Designing a minibinder against bacterioferritin

The target is bacterial bacterioferritin: MKGNKQIIALLNSVLGIELVAINQYFLHARMYKNWGLDKLNKADYKLSIEKMKQADGLIERILFLEGLPNLQDLGRIQIGEHATEMLQANMDLEYVSRKALQSLIEESEKLQDYISRDLAEDLLENVEEQIDWIESQQYIIDHAGLENYLQSMMA

The starting binder is: DDDEDEEEEEAFQNMIDYLERFLRDVRRFRKDDDDDDDDEEEVEEAEEAIERMLRKLEDALDRFRRRQ

Structure prediction before any mutation:
């Protein structure tokens, strides 16, 4: 089915952010594993896999609309040097994703592409759940201290 | 337009190259952490997801090239 070029461009914008997120979460997960922070390792690894599944769905939708997946202006991964920076880097990326998804939802609604809208809404729900989780981690670090937080993440 | 076709094919190939590099990184971790069952299952799931995306992209690129 030949899709709207503006929708395909917005799907590709989200896809590019997802591909950055896949790599960023995966690398952060491996860093946490090397430091013995098992809970943070498993959390970020799961997010990398979730982003992979979301990227697969975006690719499928772009191809169904007879668009071409495109990495135009692929962003850079942001790798922190410790948990506080890594959590914030992940948060920043999720807010970039949130903005792109909100644009895709708005244009999909305007152009009556309800399937692309529904896909973007599912992705946005995941993004908001992750933002909420990161905020909870940042709250714990701020109030319990970094050393106590890290000890709780070792198992 | 030849310039547009070349740009689109290059963007497609860049995405494939990006995912192939990432797949190699994932496979390296599988070899390094072979005694942890939970980690092995997660690495296998990641590998399968990346391979599925690559198959879709390579098939689509083949179809794109054949239309020219």
């Amino acid at each position: 089915m030949k899709g709207n070029k503006q929708i395909i461009a917005l799907l590709n914008s989200v896809l590019g952010i997802e591909l950055v997120a896949i790599n960023q979460y995966f690398l952060h997960a491996r860093m946490y594993k090397n430091w013995g922070l098992d809970k943070l390792n498993k959390a970020d690894y799961k997010l990398s896999i979730e982003k992979m599944k979301q990227a697969d769905g975006l690719i499928e939708r772009i191809l169904f609309l007879e668009g071409l997946p495109n990495l135009q202006d692929l962003g850079r991964i942001q790798i922190g040097e410790h948990a506080t920076e890594m959590l914030q880097a992940n948060m920043d990326l999720e807010y970039v994703s949130r903005k792109a998804l909100q644009s895709l939802i708005e244009e999909s609604e305007k152009l009556q592409d309800y399937i692309s809208r529904d896909l973007a809404e599912d992705l946005l729900e995941n993004v908001e759940e992750q933002i909420d989780w990161i905020e909870s981690q940042q709250y714990i670090i701020d109030h319990a201290g970094l050393e106590n937080y890290l000890q709780s993440m070792m198992a | 337009d030849d310039d547009e076709d070349e740009e689109e094919e290059e963007a497609f190939q860049n995405m494939i190259d990006y995912l192939e590099r990432f797949l190699r990184d994932v496979r390296r971790f599988r070899k390094d952490d072979d005694d942890d069952d939970d980690d092995e299952e997660e690495v296998e799931e990641a590998e399968e997801a990346i391979e599925r995306m690559l198959r879709k992209l390579e098939d689509a690129l083949d179809r794109f090239r054949r239309r020219q």

Every structure here is predicted, and every statement about binding is inferred from those predictions, with nothing measured.

The first mutant changes the binder's F to L at position 12, L to P at 19, D to S at 33 and E to Q at 42. In the starting design, our baseline, F12 rests against target L63, L68 and P69, and E42 against target Y45 and I49. Binder L19 grazes the target's own L19, while loop residue D33 has no lasting contact. Predicted affinity decreases sharply, and no reliable bound arrangement emerges. Proline probably disrupts the first helix, though the other mutations may contribute.

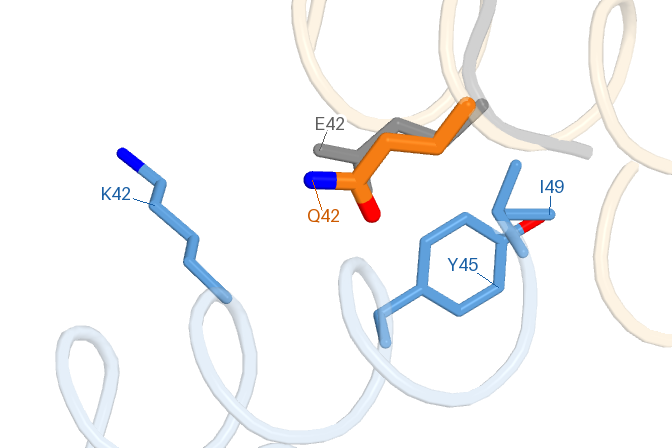
E to Q at position 42 beside target K42, Y45 and I49, with the old side chain gray, the new one orange and target residues blue. Only one of the repeated predictions is pictured each time, with dashes for its possible hydrogen bonds; the text counts only contacts that most of the models share.

The next mutant has E to Y at position 45, in the second helix, where the glutamate lies against target I49 and forms a salt bridge with K53. Predicted affinity decreases, and the binder's placement becomes uncertain. A likely reason is that uncharged tyrosine cannot replace the salt bridge.

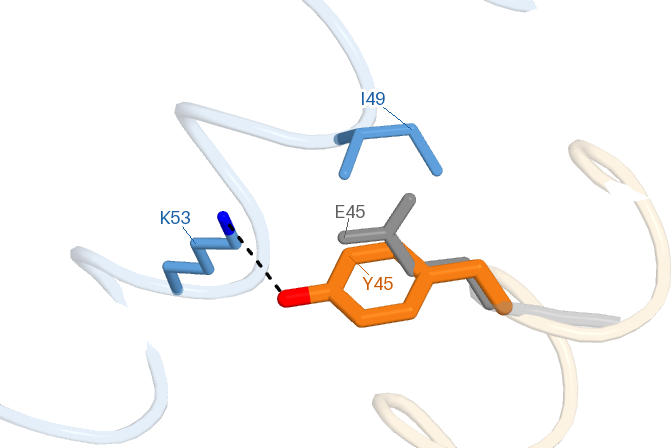
E to Y at position 45, with target I49 and K53.

Now take L to V at position 19, F to N at 29, E to I at 42 and A to M at 60. The original residues meet, respectively, target L19 (lightly), F26 and R30, Y45 and I49, and L63. The result is a decrease in predicted affinity, with no dependable model of the complex. Losing the aromatic ring at 29 or crowding position 60 could be responsible, but the effects cannot be separated.

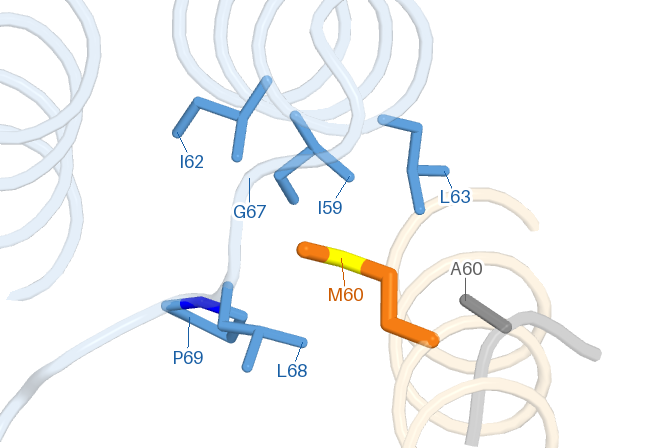
A to M at position 60, near target I59, L63, L68 and P69.

A to I at position 11 enlarges a first-helix residue that touches target N70. Predicted affinity is essentially unchanged, so the baseline stays. Isoleucine also reaches target L68, but binder F12 loses target P69 and binder M15 loses target L15, perhaps cancelling the gain.

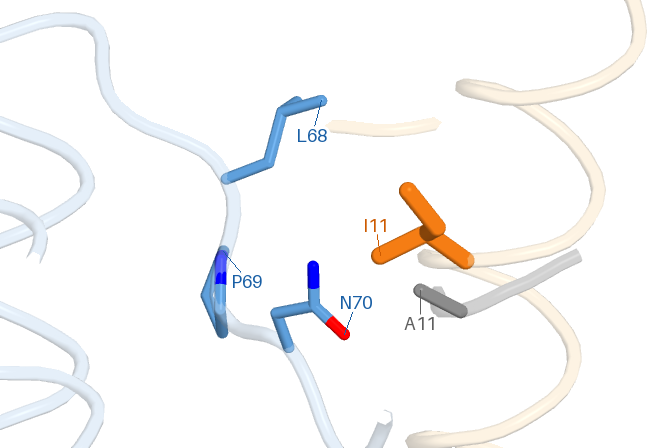
A to I at position 11, with target L68, P69 and N70.

Another mutant pairs L to K at position 19 with I to A at 50. The leucine brushes target L19, and the isoleucine sits against target M52. There is a large decrease in predicted affinity, and the binder cannot be placed reliably. Adding a charge and removing bulk could both weaken hydrophobic packing, at the interface or within the binder.

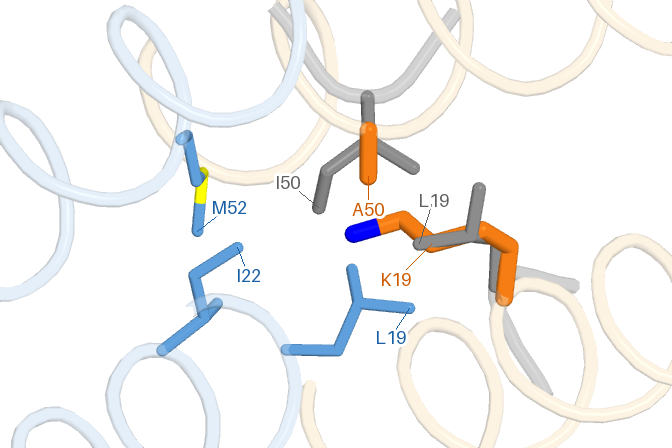
L to K at position 19 and I to A at 50, with target L19, I22 and M52.

Along the second helix, consider E to D at positions 42 and 45, M to A at 53 and K to R at 56. Binder E42 touches target Y45 and I49, E45 meets target I49 and K53, M53 covers target A55, D56 and I59, and K56 pairs with target D56 and E60. Predicted affinity decreases, leaving no trustworthy bound structure. Every charge is preserved, so altered reach and shape are the likelier causes.

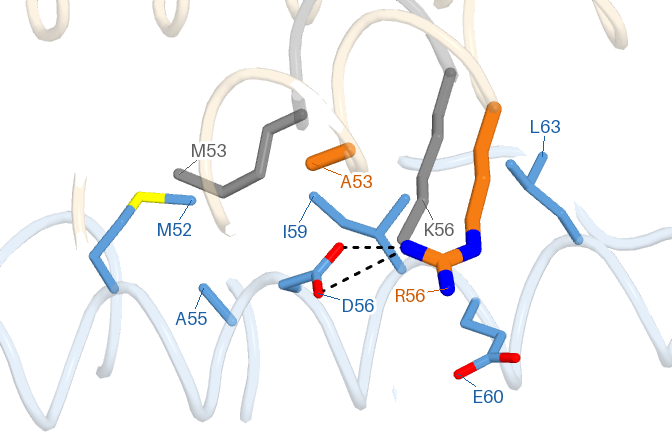
M to A at position 53 and K to R at 56, near target A55, D56, I59 and E60.

The following mutant combines F to M at position 22, F to H at 29, D to G at 33 and R to I at 52. Binder F22 nestles among target I22, N23, F26 and M52, and F29 meets target F26 and R30. Binder D33 has no regular partner, and R52 skims target D56. Predicted affinity holds about level, and the baseline is retained. M22 keeps only target I22, while H29 preserves its packing and adds a hydrogen bond to target R30. A backbone hydrogen bond also links binder V43 to target Y45, so polar gains may offset lost packing.

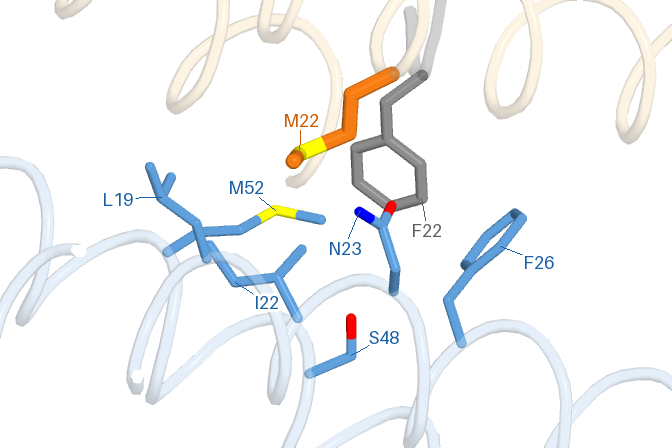
F to M at position 22, near target I22, N23, F26 and M52.

Next come F to H at position 29, D to E at 39, A to M at 46 and A to L at 49. Binder F29 lies on target F26 and R30, D39 forms a salt bridge with target K33, and both alanines touch target M52. Predicted affinity increases, and this mutant becomes the baseline. The earlier contacts survive, and H29 and E39 both add packing and hydrogen bonding with target Y45. M46 extends to target F26, Y45 and I49, L49 reaches target K53, and binder D33 pairs with target K33. The larger side chains plausibly fill space that the alanines leave empty, although no mutation can be credited alone.

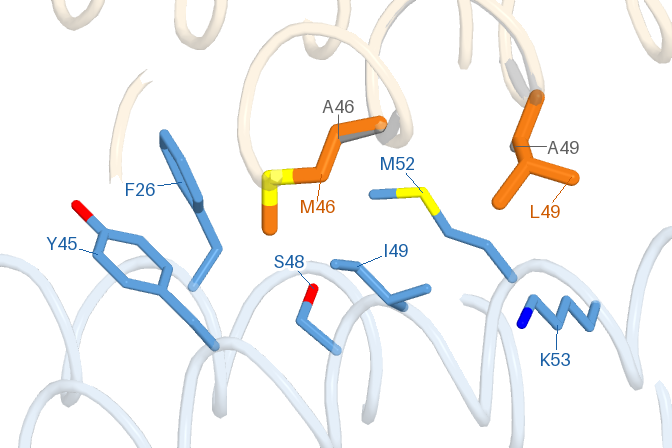
A to M at position 46 and A to L at 49, near target F26, Y45, I49, M52 and K53.

E to M at position 42 replaces a glutamate that now touches only target I49. Predicted affinity increases greatly, and the mutation is carried forward. Methionine lies among target K42, Y45, K46 and I49, where a flexible nonpolar chain probably suits the aromatic ring and the lysines' hydrocarbon stems. Elsewhere, binder L19 reaches target M52, and binder D36 pairs with target K42 while approaching the like-charged target D38. Binder E39 and M46 give up some packing.

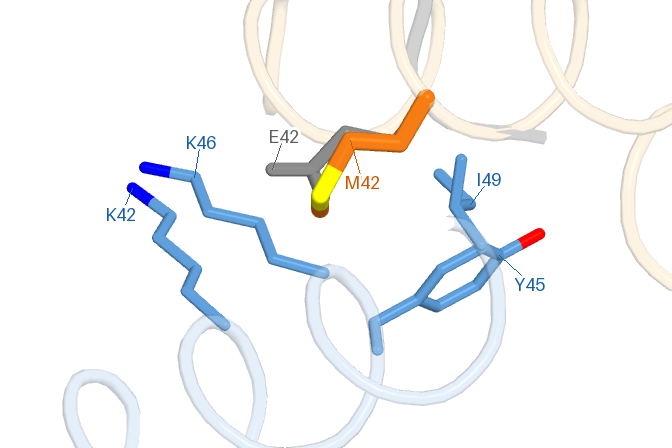
E to M at position 42, with target K42, Y45, K46 and I49.

On this baseline, a mutant makes E to D at position 45 and A to S at 60. The glutamate engages target I49 and K53, and the alanine touches target L63. Predicted affinity decreases steeply. D45 has no stable contact, S60 only grazes target L63, and binder L19 and F22 lose target M52. Aspartate seems too short to hold the salt bridge, though a polar serine beside leucine may also be costly.

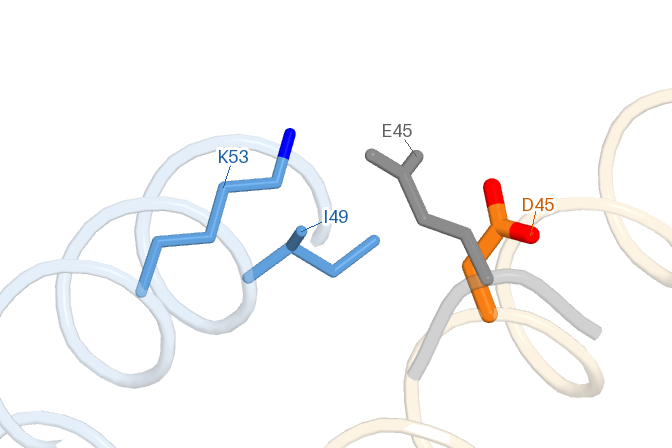
E to D at position 45, with target I49 and K53.

Y to F at position 18 removes a hydroxyl from the first helix. The tyrosine sits against target L19 and L71 and hydrogen bonds to target N23 and the backbone of L19. Little changes in predicted affinity, and the baseline keeps tyrosine. Phenylalanine contacts target L19, N23, L71 and L74 without those bonds, suggesting that ring packing is enough here.

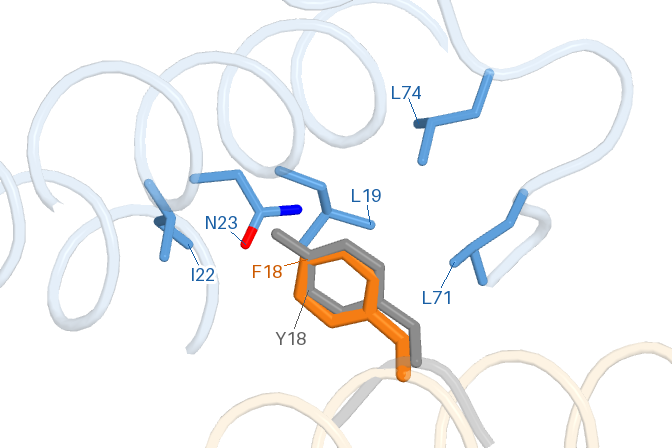
Y to F at position 18, near target L19, N23, L71 and L74.

Consider next E to H at position 45 with F to N at 64. Binder E45 meets target I49 and K53, whereas F64 has no persistent target contact. A large decrease in predicted affinity follows. Histidine only brushes the glutamate's partners, binder D36 loses its salt bridge to target K42, and M42 loses target K46. The missing charge pair at 45 fits the other substitutions there, but replacing F64 might also destabilize the binder.

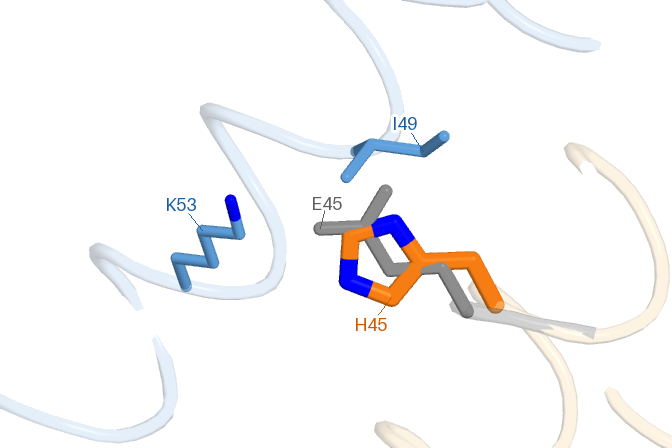
E to H at position 45, with target I49 and K53.

Another mutant joins A to I at position 11 with R to A at 66. The alanine now lightly touches target P69 and N70, and the arginine has no regular target partner. Predicted affinity increases, and both mutations enter the baseline. I11 settles against target L68 and N70, while A66 stays out of contact. The same isoleucine contacts bring no clear benefit in the starting design, so the gain may reflect the changed background, the loss of arginine, or both.

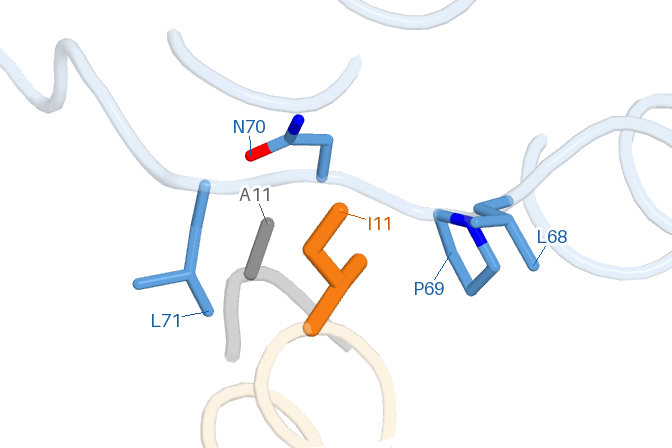
A to I at position 11, with target L68, P69, N70 and L71.

Y to G at position 18 removes the side chain that meets target L19, N23, L71 and L74. Predicted affinity decreases strongly. Glycine retains none of these contacts and may loosen the helix. Since phenylalanine is tolerated, the ring appears to matter much more than its hydroxyl.

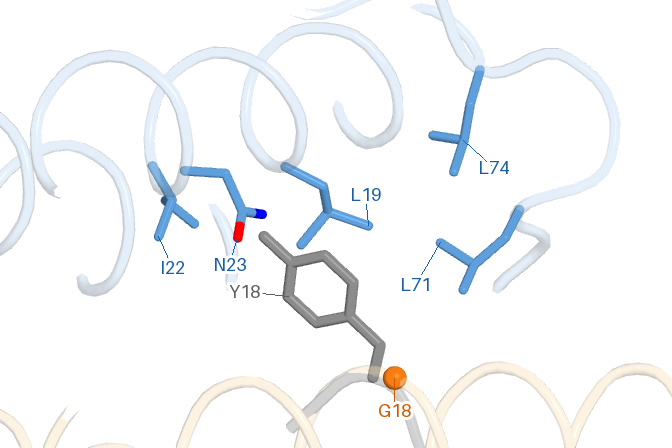
Y to G at position 18, near target L19, N23, L71 and L74.

Now take R to L at position 28 and M to S at 53. Binder R28 has no sustained contact, while M53 lies over target M52, A55 and D56. Predicted affinity stays much the same, and neither mutation is kept. L28 remains unengaged, and S53 hydrogen bonds to target D56. That bond, with shifts such as binder L57 meeting target I59, may compensate for reduced packing around target M52.

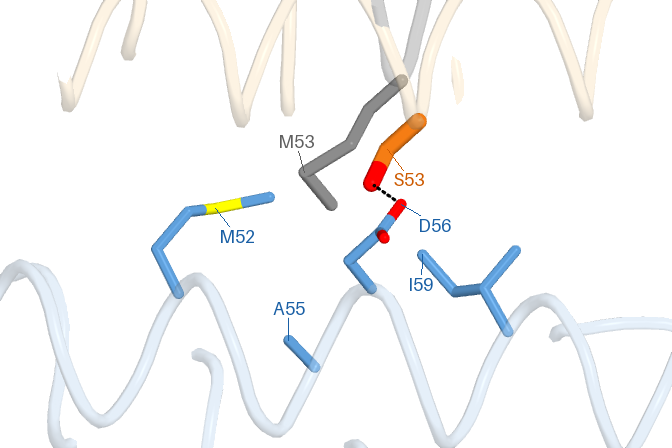
M to S at position 53, with target M52, A55, D56 and I59.

R to I at position 52 alters a second-helix residue with no consistent target contact in this baseline. Predicted affinity is about unchanged, so arginine stays. Isoleucine also finds no partner, which probably explains the result, despite a new salt bridge between binder E39 and target R30.

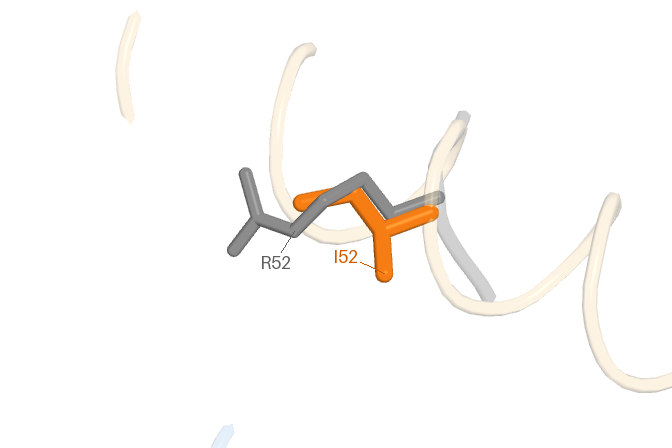
R to I at position 52, with no target residue near enough to draw.

R to G at position 21 removes a first-helix side chain that does not engage the target. There is no appreciable change in predicted affinity, and the baseline stands. Glycine makes no lasting contact either, consistent with a position outside the interface.

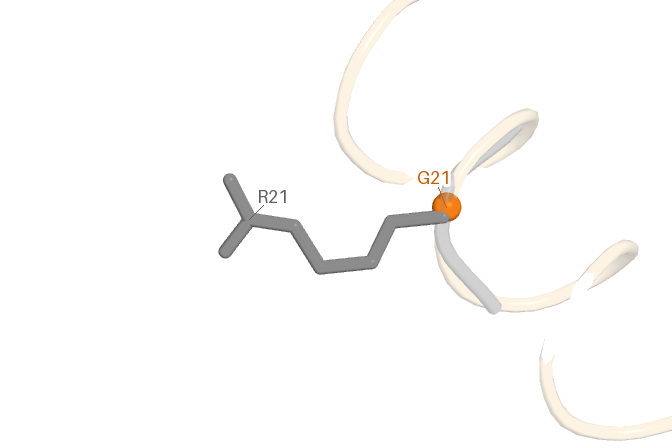
R to G at position 21, with no target residue near enough to draw.

The best design therefore carries A to I at position 11, F to H at 29, D to E at 39, E to M at 42, A to M at 46, A to L at 49 and R to A at 66. Its interface is modelled with confidence, and its predicted affinity is far above that of the start.

Its sequence is: DDDEDEEEEEIFQNMIDYLERFLRDVRRHRKDDDDDDDEEEMVEEMEELIERMLRKLEDALDRFRARQ

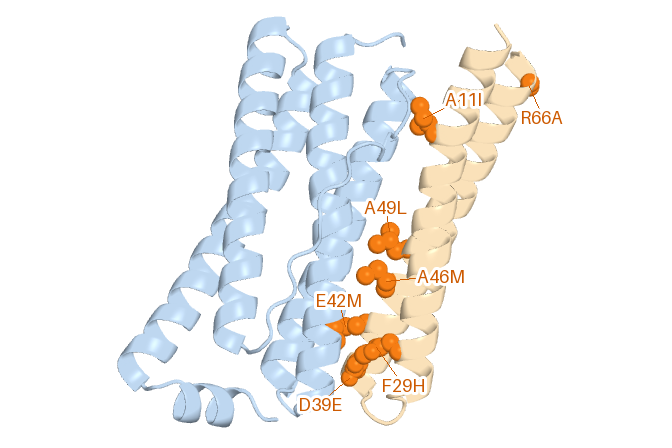
The whole final complex, with the target pale blue, the binder pale orange and side chains that differ from the start as orange spheres.

Against this target, the predictions favor a broad nonpolar face across both binder helices, edged with complementary charges. Methionine at 42, against target K42, Y45, K46 and I49, gives the clearest individual gain. Methionine at 46 and leucine at 49 cover target M52 and are favored as a group with H29 and E39. Position 18 favors an aromatic ring against target L19 and L71, with the hydroxyl optional. Position 45 favors glutamate, which appears to have both the charge and the reach for target K53. Isoleucine at 11 fits against target L68 and N70, though its benefit is less certain. Binder F12, M15, F22 and K56 also line the modelled interface, but none is tested alone.

The predictions argue against replacing E45 or stripping the ring from position 18. On the weaker evidence of combined mutations, they also discourage proline or charge at 19, shrinking I50 and replacing A60. Binder positions 21, 28 and 52 tolerate the changes tried but offer no predicted gain.